# Shaping a minibinder for a bacterial thioredoxin-like protein

A phenylalanine projects from a helix of the target, a bacterial thioredoxin-like fold domain-containing protein. Beside it, strands and loops form a largely hydrophobic surface with a polar rim.

Target sequence: MKSQTQFYHAGCPVCTSAEKFVAQSLDPARFDVEIVHLGEQGQRIGEAEQRGVQSVPALVLDGQVFHINHGADLSALA

Starting binder, 70 residues: SKELERRVNKFLKEGMEVVWAIDKPEEAARKILEVARKYNVPKEYLGHLSIAAVGKGNLELARRLIELIN

Predicted complex (target, then binder):
């Protein structure tokens, strides 16, 4: 069964290459990866918050949150 | 810049080799920092390698790399 993974971002410049690196690093046979652009899909900010995301870019792996770096707080996007 | 992009690509390639070769998180993180210094790459790109560490299943390394950014 594949790991359920979300990558949340808001298009910050230093982090836009991270999306491509997610595709290279997370084997689709092992990870079911969803890329979520919160700048475009702002309605999903609440979902990210409920999963424990505090800032973007963030990777969520089976409910475990990894704040990749400190791009933007989620509260700044709302 | 094209120059920074080239250095980052070299860092990511060599850093990926470290992620795959070294299982101990502390040792892998030290080596990855050495590679970042070698190519003069900003620490925020350690975040890219934290994604690679997740992909390998070395979650301790992933968290350690994130700590080093801050």
């Amino acid at each position: 069964m594949k790991s359920q993974t979300q990558f949340y971002h808001a298009g910050c410049p230093v982090c836009t290459s991270a999306e491509k690196f997610v595709a290279q690093s997370l084997d689709p046979a092992r990870f079911d990866v969803e890329i979520v652009h919160l700048g475009e899909q702002g309605q999903r900010i609440g979902e990210a918050e409920q999963r424990g995301v505090q800032s973007v870019p963030a990777l969520v792996l089976d409910g475990q949150v990894f704040h990749i770096n400190h791009g933007a707080d989620l509260s700044a996007l709302a | 810049s094209k120059e920074l992009e080239r250095r980052v690509n070299k860092f990511l390639k060599e850093g990926m080799e470290v992620v795959w070769a070294i299982d101990k998180p502390e040792e892998a993180a030290r080596k990855i920092l050495e590679v970042a210094r070698k190519y003069n790459v900003p620490k925020e790109y350690l975040g890219h390698l934290s994604i690679a560490a997740v992909g390998k299943g070395n979650l301790e390394l992933a968290r350690r790399l994130i700590e080093l950014i801050n």

All structures and binding effects described here are computed, and none has been measured in a laboratory.

At the start, binder residues L12, M16, H48, L49 and I51 surround that phenylalanine, target F21, while binder V54, A62, R63 and I66 meet target F66 on a strand. Each round mutates the incumbent, the best design so far, and its mutations carry forward only if it takes the incumbent's place.

## Round 1

What does V54T do in binder helix 3?

Result: It gives a poorer predicted binder. Valine rests against target L59 and F66, whereas threonine only grazes target L26, F31, L59 and L61. Binder A62 also loses target F66. The two side chains are similar in size, so the hydroxyl probably suits these oily surroundings poorly.

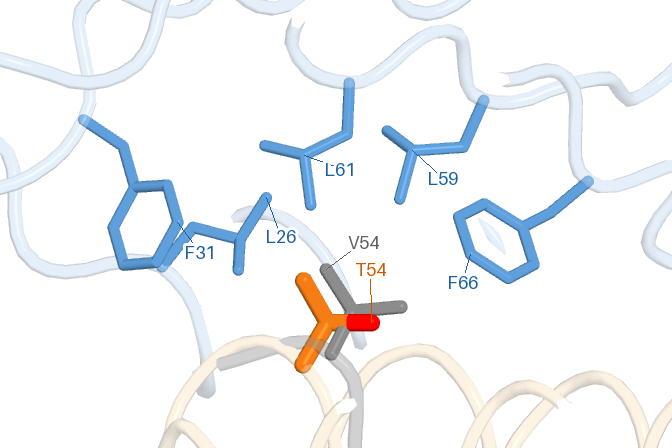
V54T is shown with the old side chain gray, the new one orange, and target L26, F31, L59, L61 and F66 blue. Throughout, dashed lines are the polar contacts of just the one model drawn; a bond that most other predictions lack is treated as absent in the text.

## Round 2

How does H48I, also in helix 3, fare?

Result: This is a predicted gain, and it becomes the incumbent. Histidine's hydrogen bonds to target S17 and the A18 backbone disappear, but isoleucine still lies against S17, A18 and F21 and adds V14. Binder Y45 now meets target V14 and S17, and binder E5 forms a salt bridge with target K20. Nonpolar coverage seems worth more here than the hydrogen bonds.

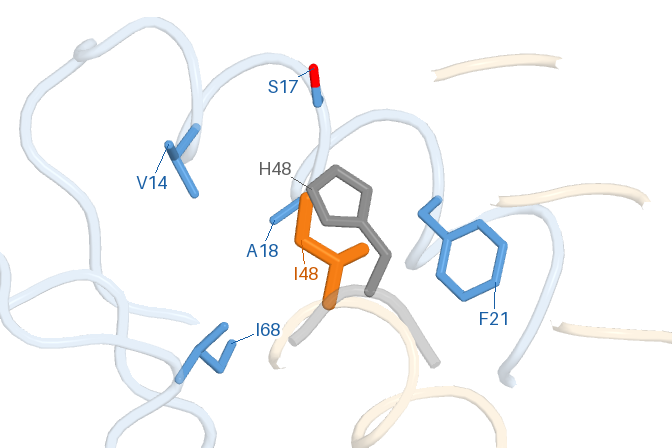
H48I appears beside target V14, S17, A18, F21 and I68.

## Round 3

What follows from A62M/R63F in helix 4?

Result: The pair is predicted to be harmful. Both positions still touch target F66, but phenylalanine cannot replace arginine's hydrogen bond to target Q64, and the binder's E5 salt bridge goes too. Neither mutation can be blamed alone.

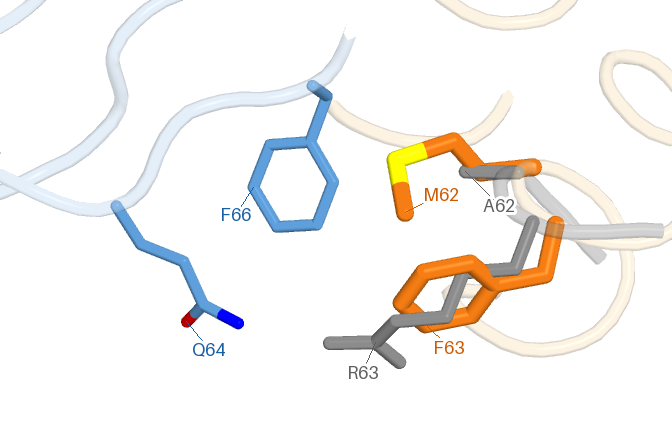
A62M/R63F is shown with target Q64 and F66.

## Round 4

Does N70Q, at the binder's C-terminus, matter?

Result: Predicted binding is about the same, and the incumbent stays. Either amide touches and hydrogen-bonds to target H70. Contacts lapse elsewhere, including the binder's E5 salt bridge, which suggests that this bridge is dispensable.

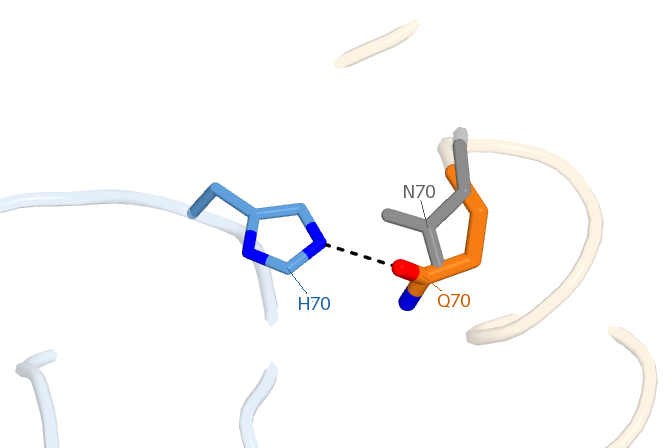
N70Q is drawn next to target H70.

## Round 5

What happens with G55A/R63E, in helices 3 and 4?

Result: A weaker binder is expected. Alanine touches target F31, but glycine's backbone hydrogen bond to target R30 is gone. Glutamate keeps neither of arginine's contacts with target Q64 and F66, and binder I51 loses part of its packing. Either mutation could be responsible.

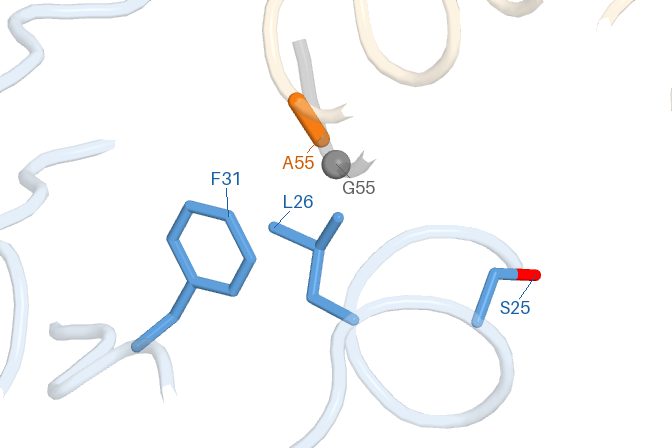
G55A is shown near target S25, L26 and F31.

## Round 6

How does E44I/S50T/A62I, across the same helices, compare?

Result: It is predicted to be harmless but no improvement, so it is not kept. Binder residue 44 moves from target V14 to N69, threonine settles against target I68, and binder I62 reaches target L59 as well as F66. Binder I51 meanwhile loses target F21 and I68, so gains and losses may cancel.

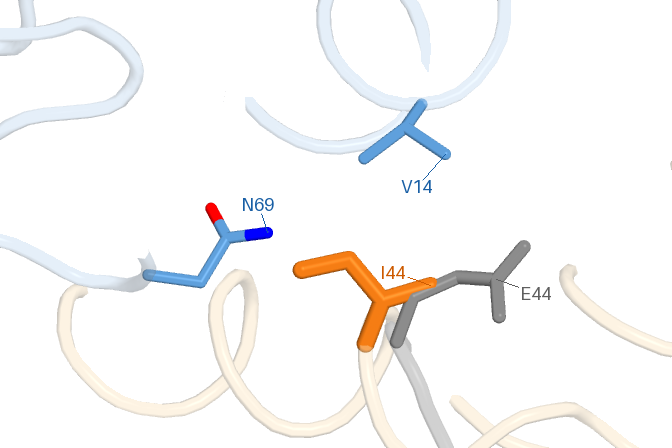
E44I appears with target V14 and N69.

## Round 7

What comes of M16I/E44W, in helices 1 and 3?

Result: The outcome is a predicted loss. Isoleucine retains methionine's contact with target F21, while tryptophan meets target N69 instead of V14. Neighbouring binder Y45 loses target V14 and S17, and uncovering that end of the target helix may be the cost.

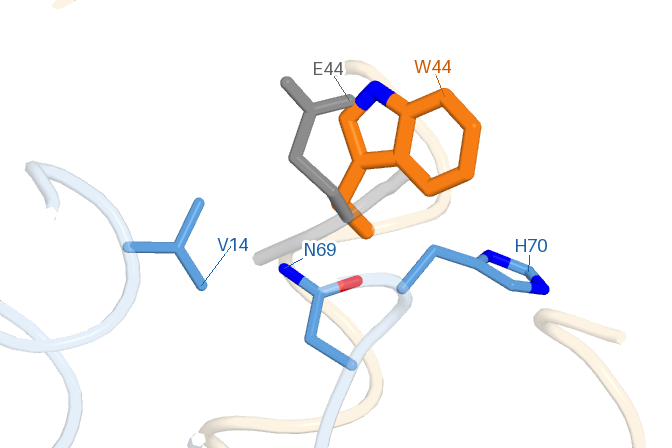
E44W is drawn with target V14, N69 and H70.

## Round 8

What does the charge reversal E44K do?

Result: It makes a far poorer predicted binder. Lysine touches target V14 just as glutamate does, although binder E5 loses target K20 and binder Y45 loses target S17. Both contacts also vanish harmlessly in round 4, so they do not explain the drop. Positive charge may be unwelcome here.

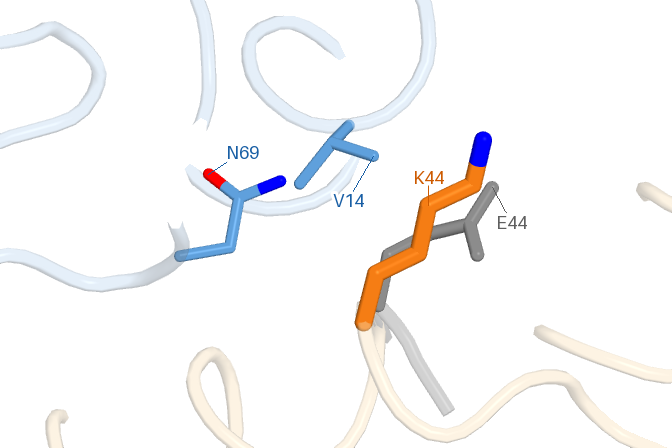
E44K is shown beside target V14 and N69.

## Round 9

How does the design respond to I51T, within helix 3?

Result: The predicted loss is large. Isoleucine spans target A18, F21, V22, L26 and I68, whereas threonine keeps only V22 and adds a hydrogen bond to target S25. That bond apparently cannot repay the loss of broad hydrophobic packing at the centre of the site.

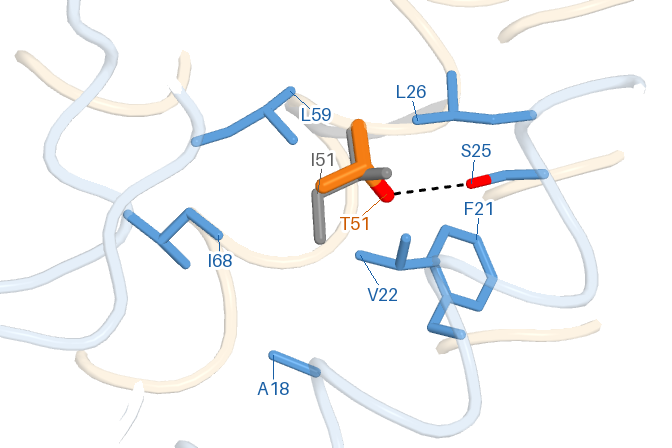
I51T appears among target A18, F21, V22, S25, L26, L59 and I68.

## Round 10

What is the effect of L49Y/I66S, in helices 3 and 4?

Result: This is expected to be a much weaker binder. Tyrosine preserves leucine's contact with target F21. Serine trades isoleucine's packing against target F66 and H67 for a hydrogen bond to the H67 backbone, and binder R63 loses target Q64 and F66. Poorer coverage of the strand is a plausible cause, though tyrosine may contribute.

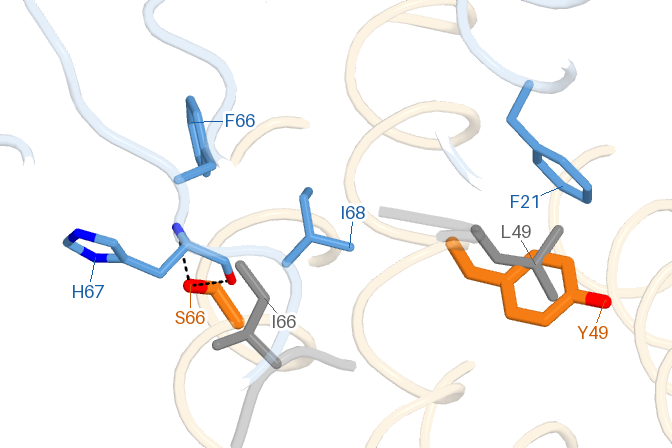
L49Y/I66S is shown with target F21, F66, H67 and I68.

## Round 11

Where does G47A/R63L, again in helices 3 and 4, lead?

Result: It is predicted to be very harmful. In the incumbent, binder G47 brushes target I68 and binder R63 engages target Q64 and F66. The mutant cannot be placed reliably on the target, so there are no new contacts to interpret.

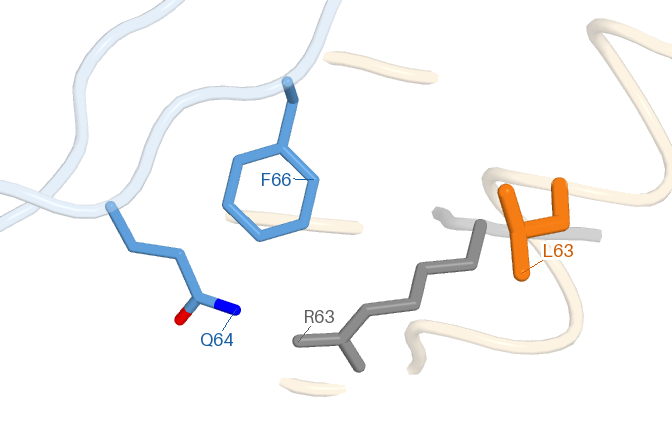
R63L is drawn with target Q64 and F66.

## Round 12

What does V8I/Y45K/I51V do in helices 1 and 3?

Result: It yields a poorer predicted binder. Binder residue 8 loses its faint touch on target S17. Lysine only skims target V14 and N69, where tyrosine lies against V14 and S17. Valine at 51 holds target F21, V22 and I68 but misses A18 and L26. Thinner packing along the target helix probably matters, though no mutation is isolated.

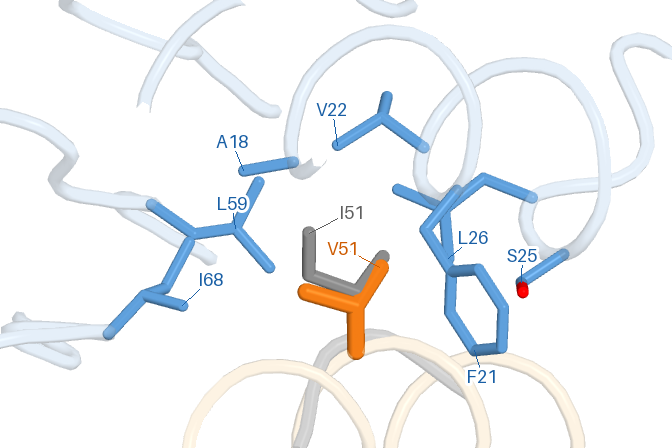
I51V appears with target residues including A18, F21, V22, L26 and I68.

## Round 13

How does N9D/M16K in helix 1 fare?

Result: A large predicted gain makes this the incumbent. Aspartate forms a salt bridge with target K20, where asparagine has no lasting contact. Lysine lies against target F21, as methionine does, and adds a hydrogen bond to the target Q24 backbone. Its long carbon chain and polar tip seem suited to the edge of a hydrophobic patch, but the credit belongs to the pair.

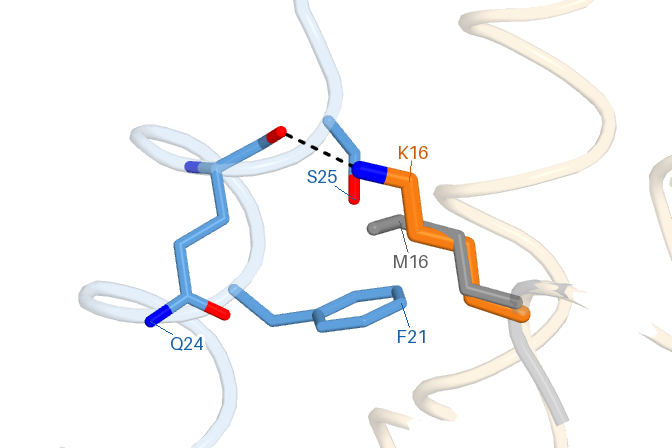
M16K is shown beside target F21, Q24 and S25.

## Round 14

What happens with E5L/A52V, in helices 1 and 3?

Result: A far weaker binder is expected. Leucine drops glutamate's marginal contact with target K20, and valine, like alanine, touches target F21. However, binder D9 loses its salt bridge, and binder K16 loses target F21 and Q24. The larger valine may crowd the ring and displace helix 1, though E5L could also contribute.

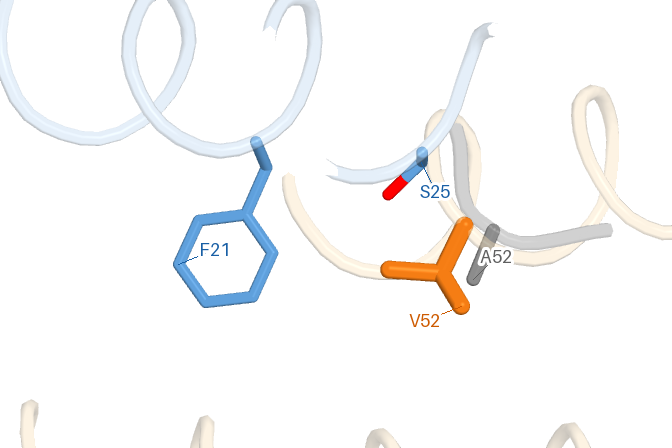
A52V is drawn near target F21 and S25.

## Round 15

What follows from L33K/V54I/I69L, in helices 2, 3 and 4?

Result: The set is predicted to be helpful and joins the incumbent. Binder positions 33 and 69 have no stable target contact before or after. Isoleucine keeps valine's contacts with target L59 and F66, and binder R63 shifts its hydrogen bond from target Q64 to the V65 backbone. Fuller packing at 54 is plausible, but indirect effects of the other mutations remain possible.

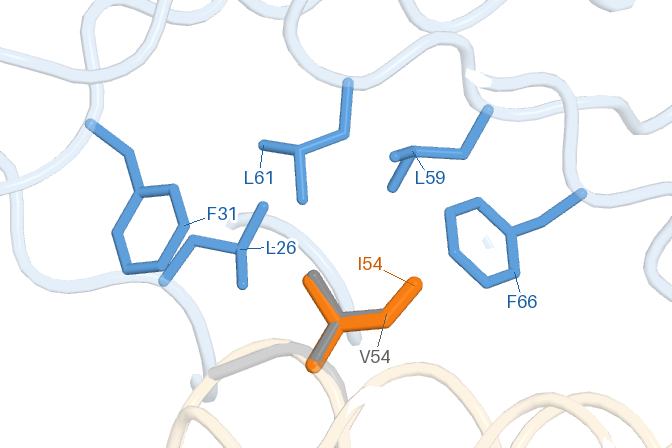
V54I appears among target L26, F31, L59, L61 and F66.

## Round 16

How does S50G/A62K, in helices 3 and 4, compare?

Result: It brings a large predicted loss. Glycine gives up serine's light touch on target I68. Lysine still meets target F66, but binder L59 loses target L61 and F66, and binder R63 loses its hydrogen bond. Glycine may loosen the helix, or lysine's charge may disturb the hydrophobic cluster.

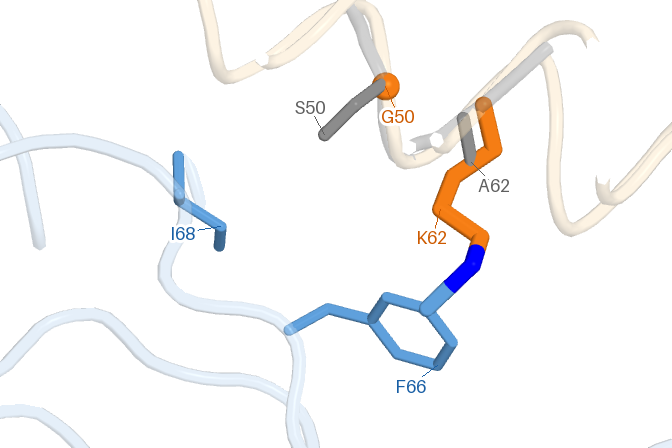
S50G/A62K is shown with target F66 and I68.

## Round 17

What comes of I48R/G55F/L59F, in the same helices?

Result: The design is a far poorer predicted binder, with no dependable modelled position on the target. In the incumbent, binder I48 covers the target helix, G55 hydrogen-bonds to target R30, and binder L59 meets target L61 and F66. Burying arginine's charge could be costly, but the cause is unresolved.

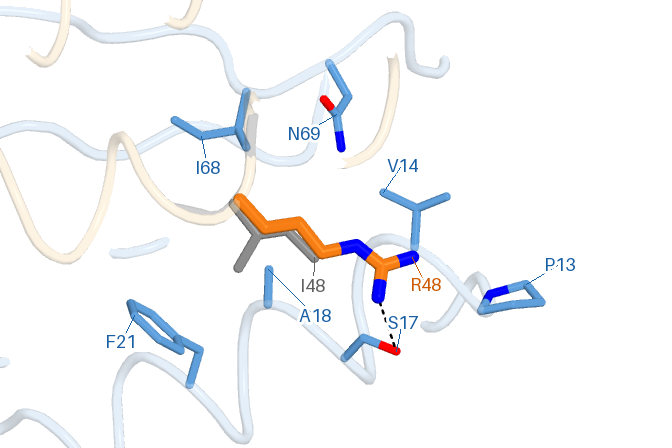
I48R is drawn with target residues including V14, S17, A18, F21 and I68.

## Round 18

What does Y45K/G55F do at opposite ends of helix 3?

Result: It is predicted to be very harmful. Lysine replaces tyrosine's packing with hydrogen bonds to target S17 and the P13 backbone. Phenylalanine reaches target V22, S25, L26, F31 and L59, but the backbone bond to target R30 disappears, as does binder K16's bond to target Q24. The new contacts apparently fail to replace those they displace.

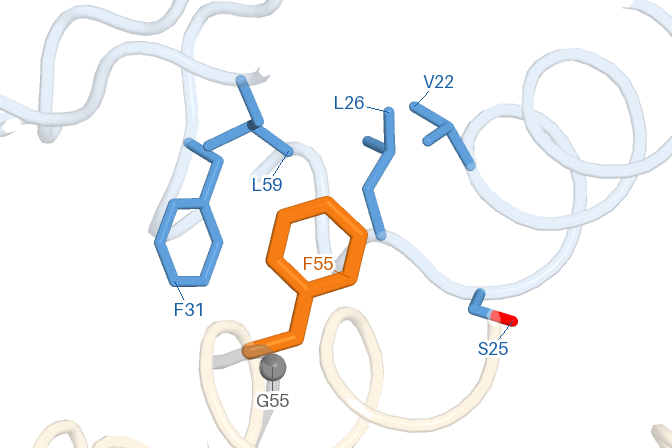
G55F appears beside target V22, S25, L26, F31 and L59.

## Round 19

How does the design respond to R63K in helix 4?

Result: Predicted binding is essentially unchanged, and the incumbent stays. Lysine keeps arginine's contact with target F66 without the hydrogen bond to the target V65 backbone. A long, positively charged side chain may therefore matter more than that bond.

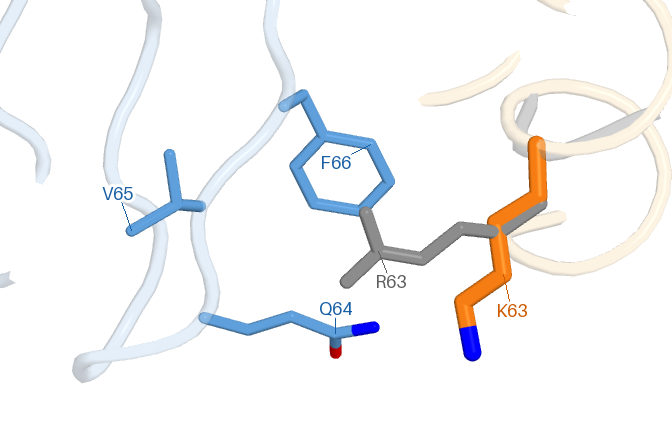
R63K is shown with target Q64, V65 and F66.

## The final design

The best design is the incumbent from round 15. It carries N9D/M16K/L33K/H48I/V54I/I69L and is a far better predicted binder than the start, with a confidently modelled interface.

Final sequence: SKELERRVDKFLKEGKEVVWAIDKPEEAARKIKEVARKYNVPKEYLGILSIAAIGKGNLELARRLIELLN

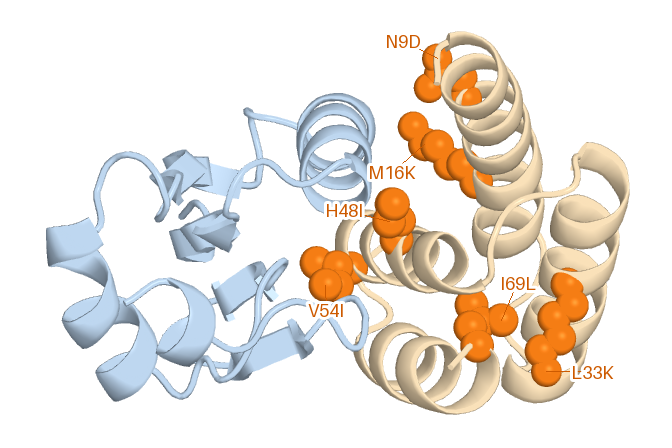
The final complex shows the target in pale blue and the binder in pale orange, with side chains changed from the start as orange spheres.

## What this target wants from a binder

The predictions favor a hydrophobic centre on binder helix 3. Single mutations give the clearest evidence: isoleucine is preferred to histidine at 48, and nonpolar branched side chains are preferred to threonine at 51 and 54. Binder I48 and I51 cover the helix around target F21, while binder I54, L59, A62 and I66 gather around target F66.

At the rim, they favor binder D9 and K16 together, reaching target K20 and the Q24 backbone, and either arginine or lysine at binder position 63.

They disfavor lysine at binder position 44 and hydroxyl groups at 51 and 54. Less certainly, because the mutations come in combinations, they favor keeping binder Y45 aromatic, A52 small, I66 hydrophobic and position 55 as glycine, and avoiding positive charge at 48 and 62.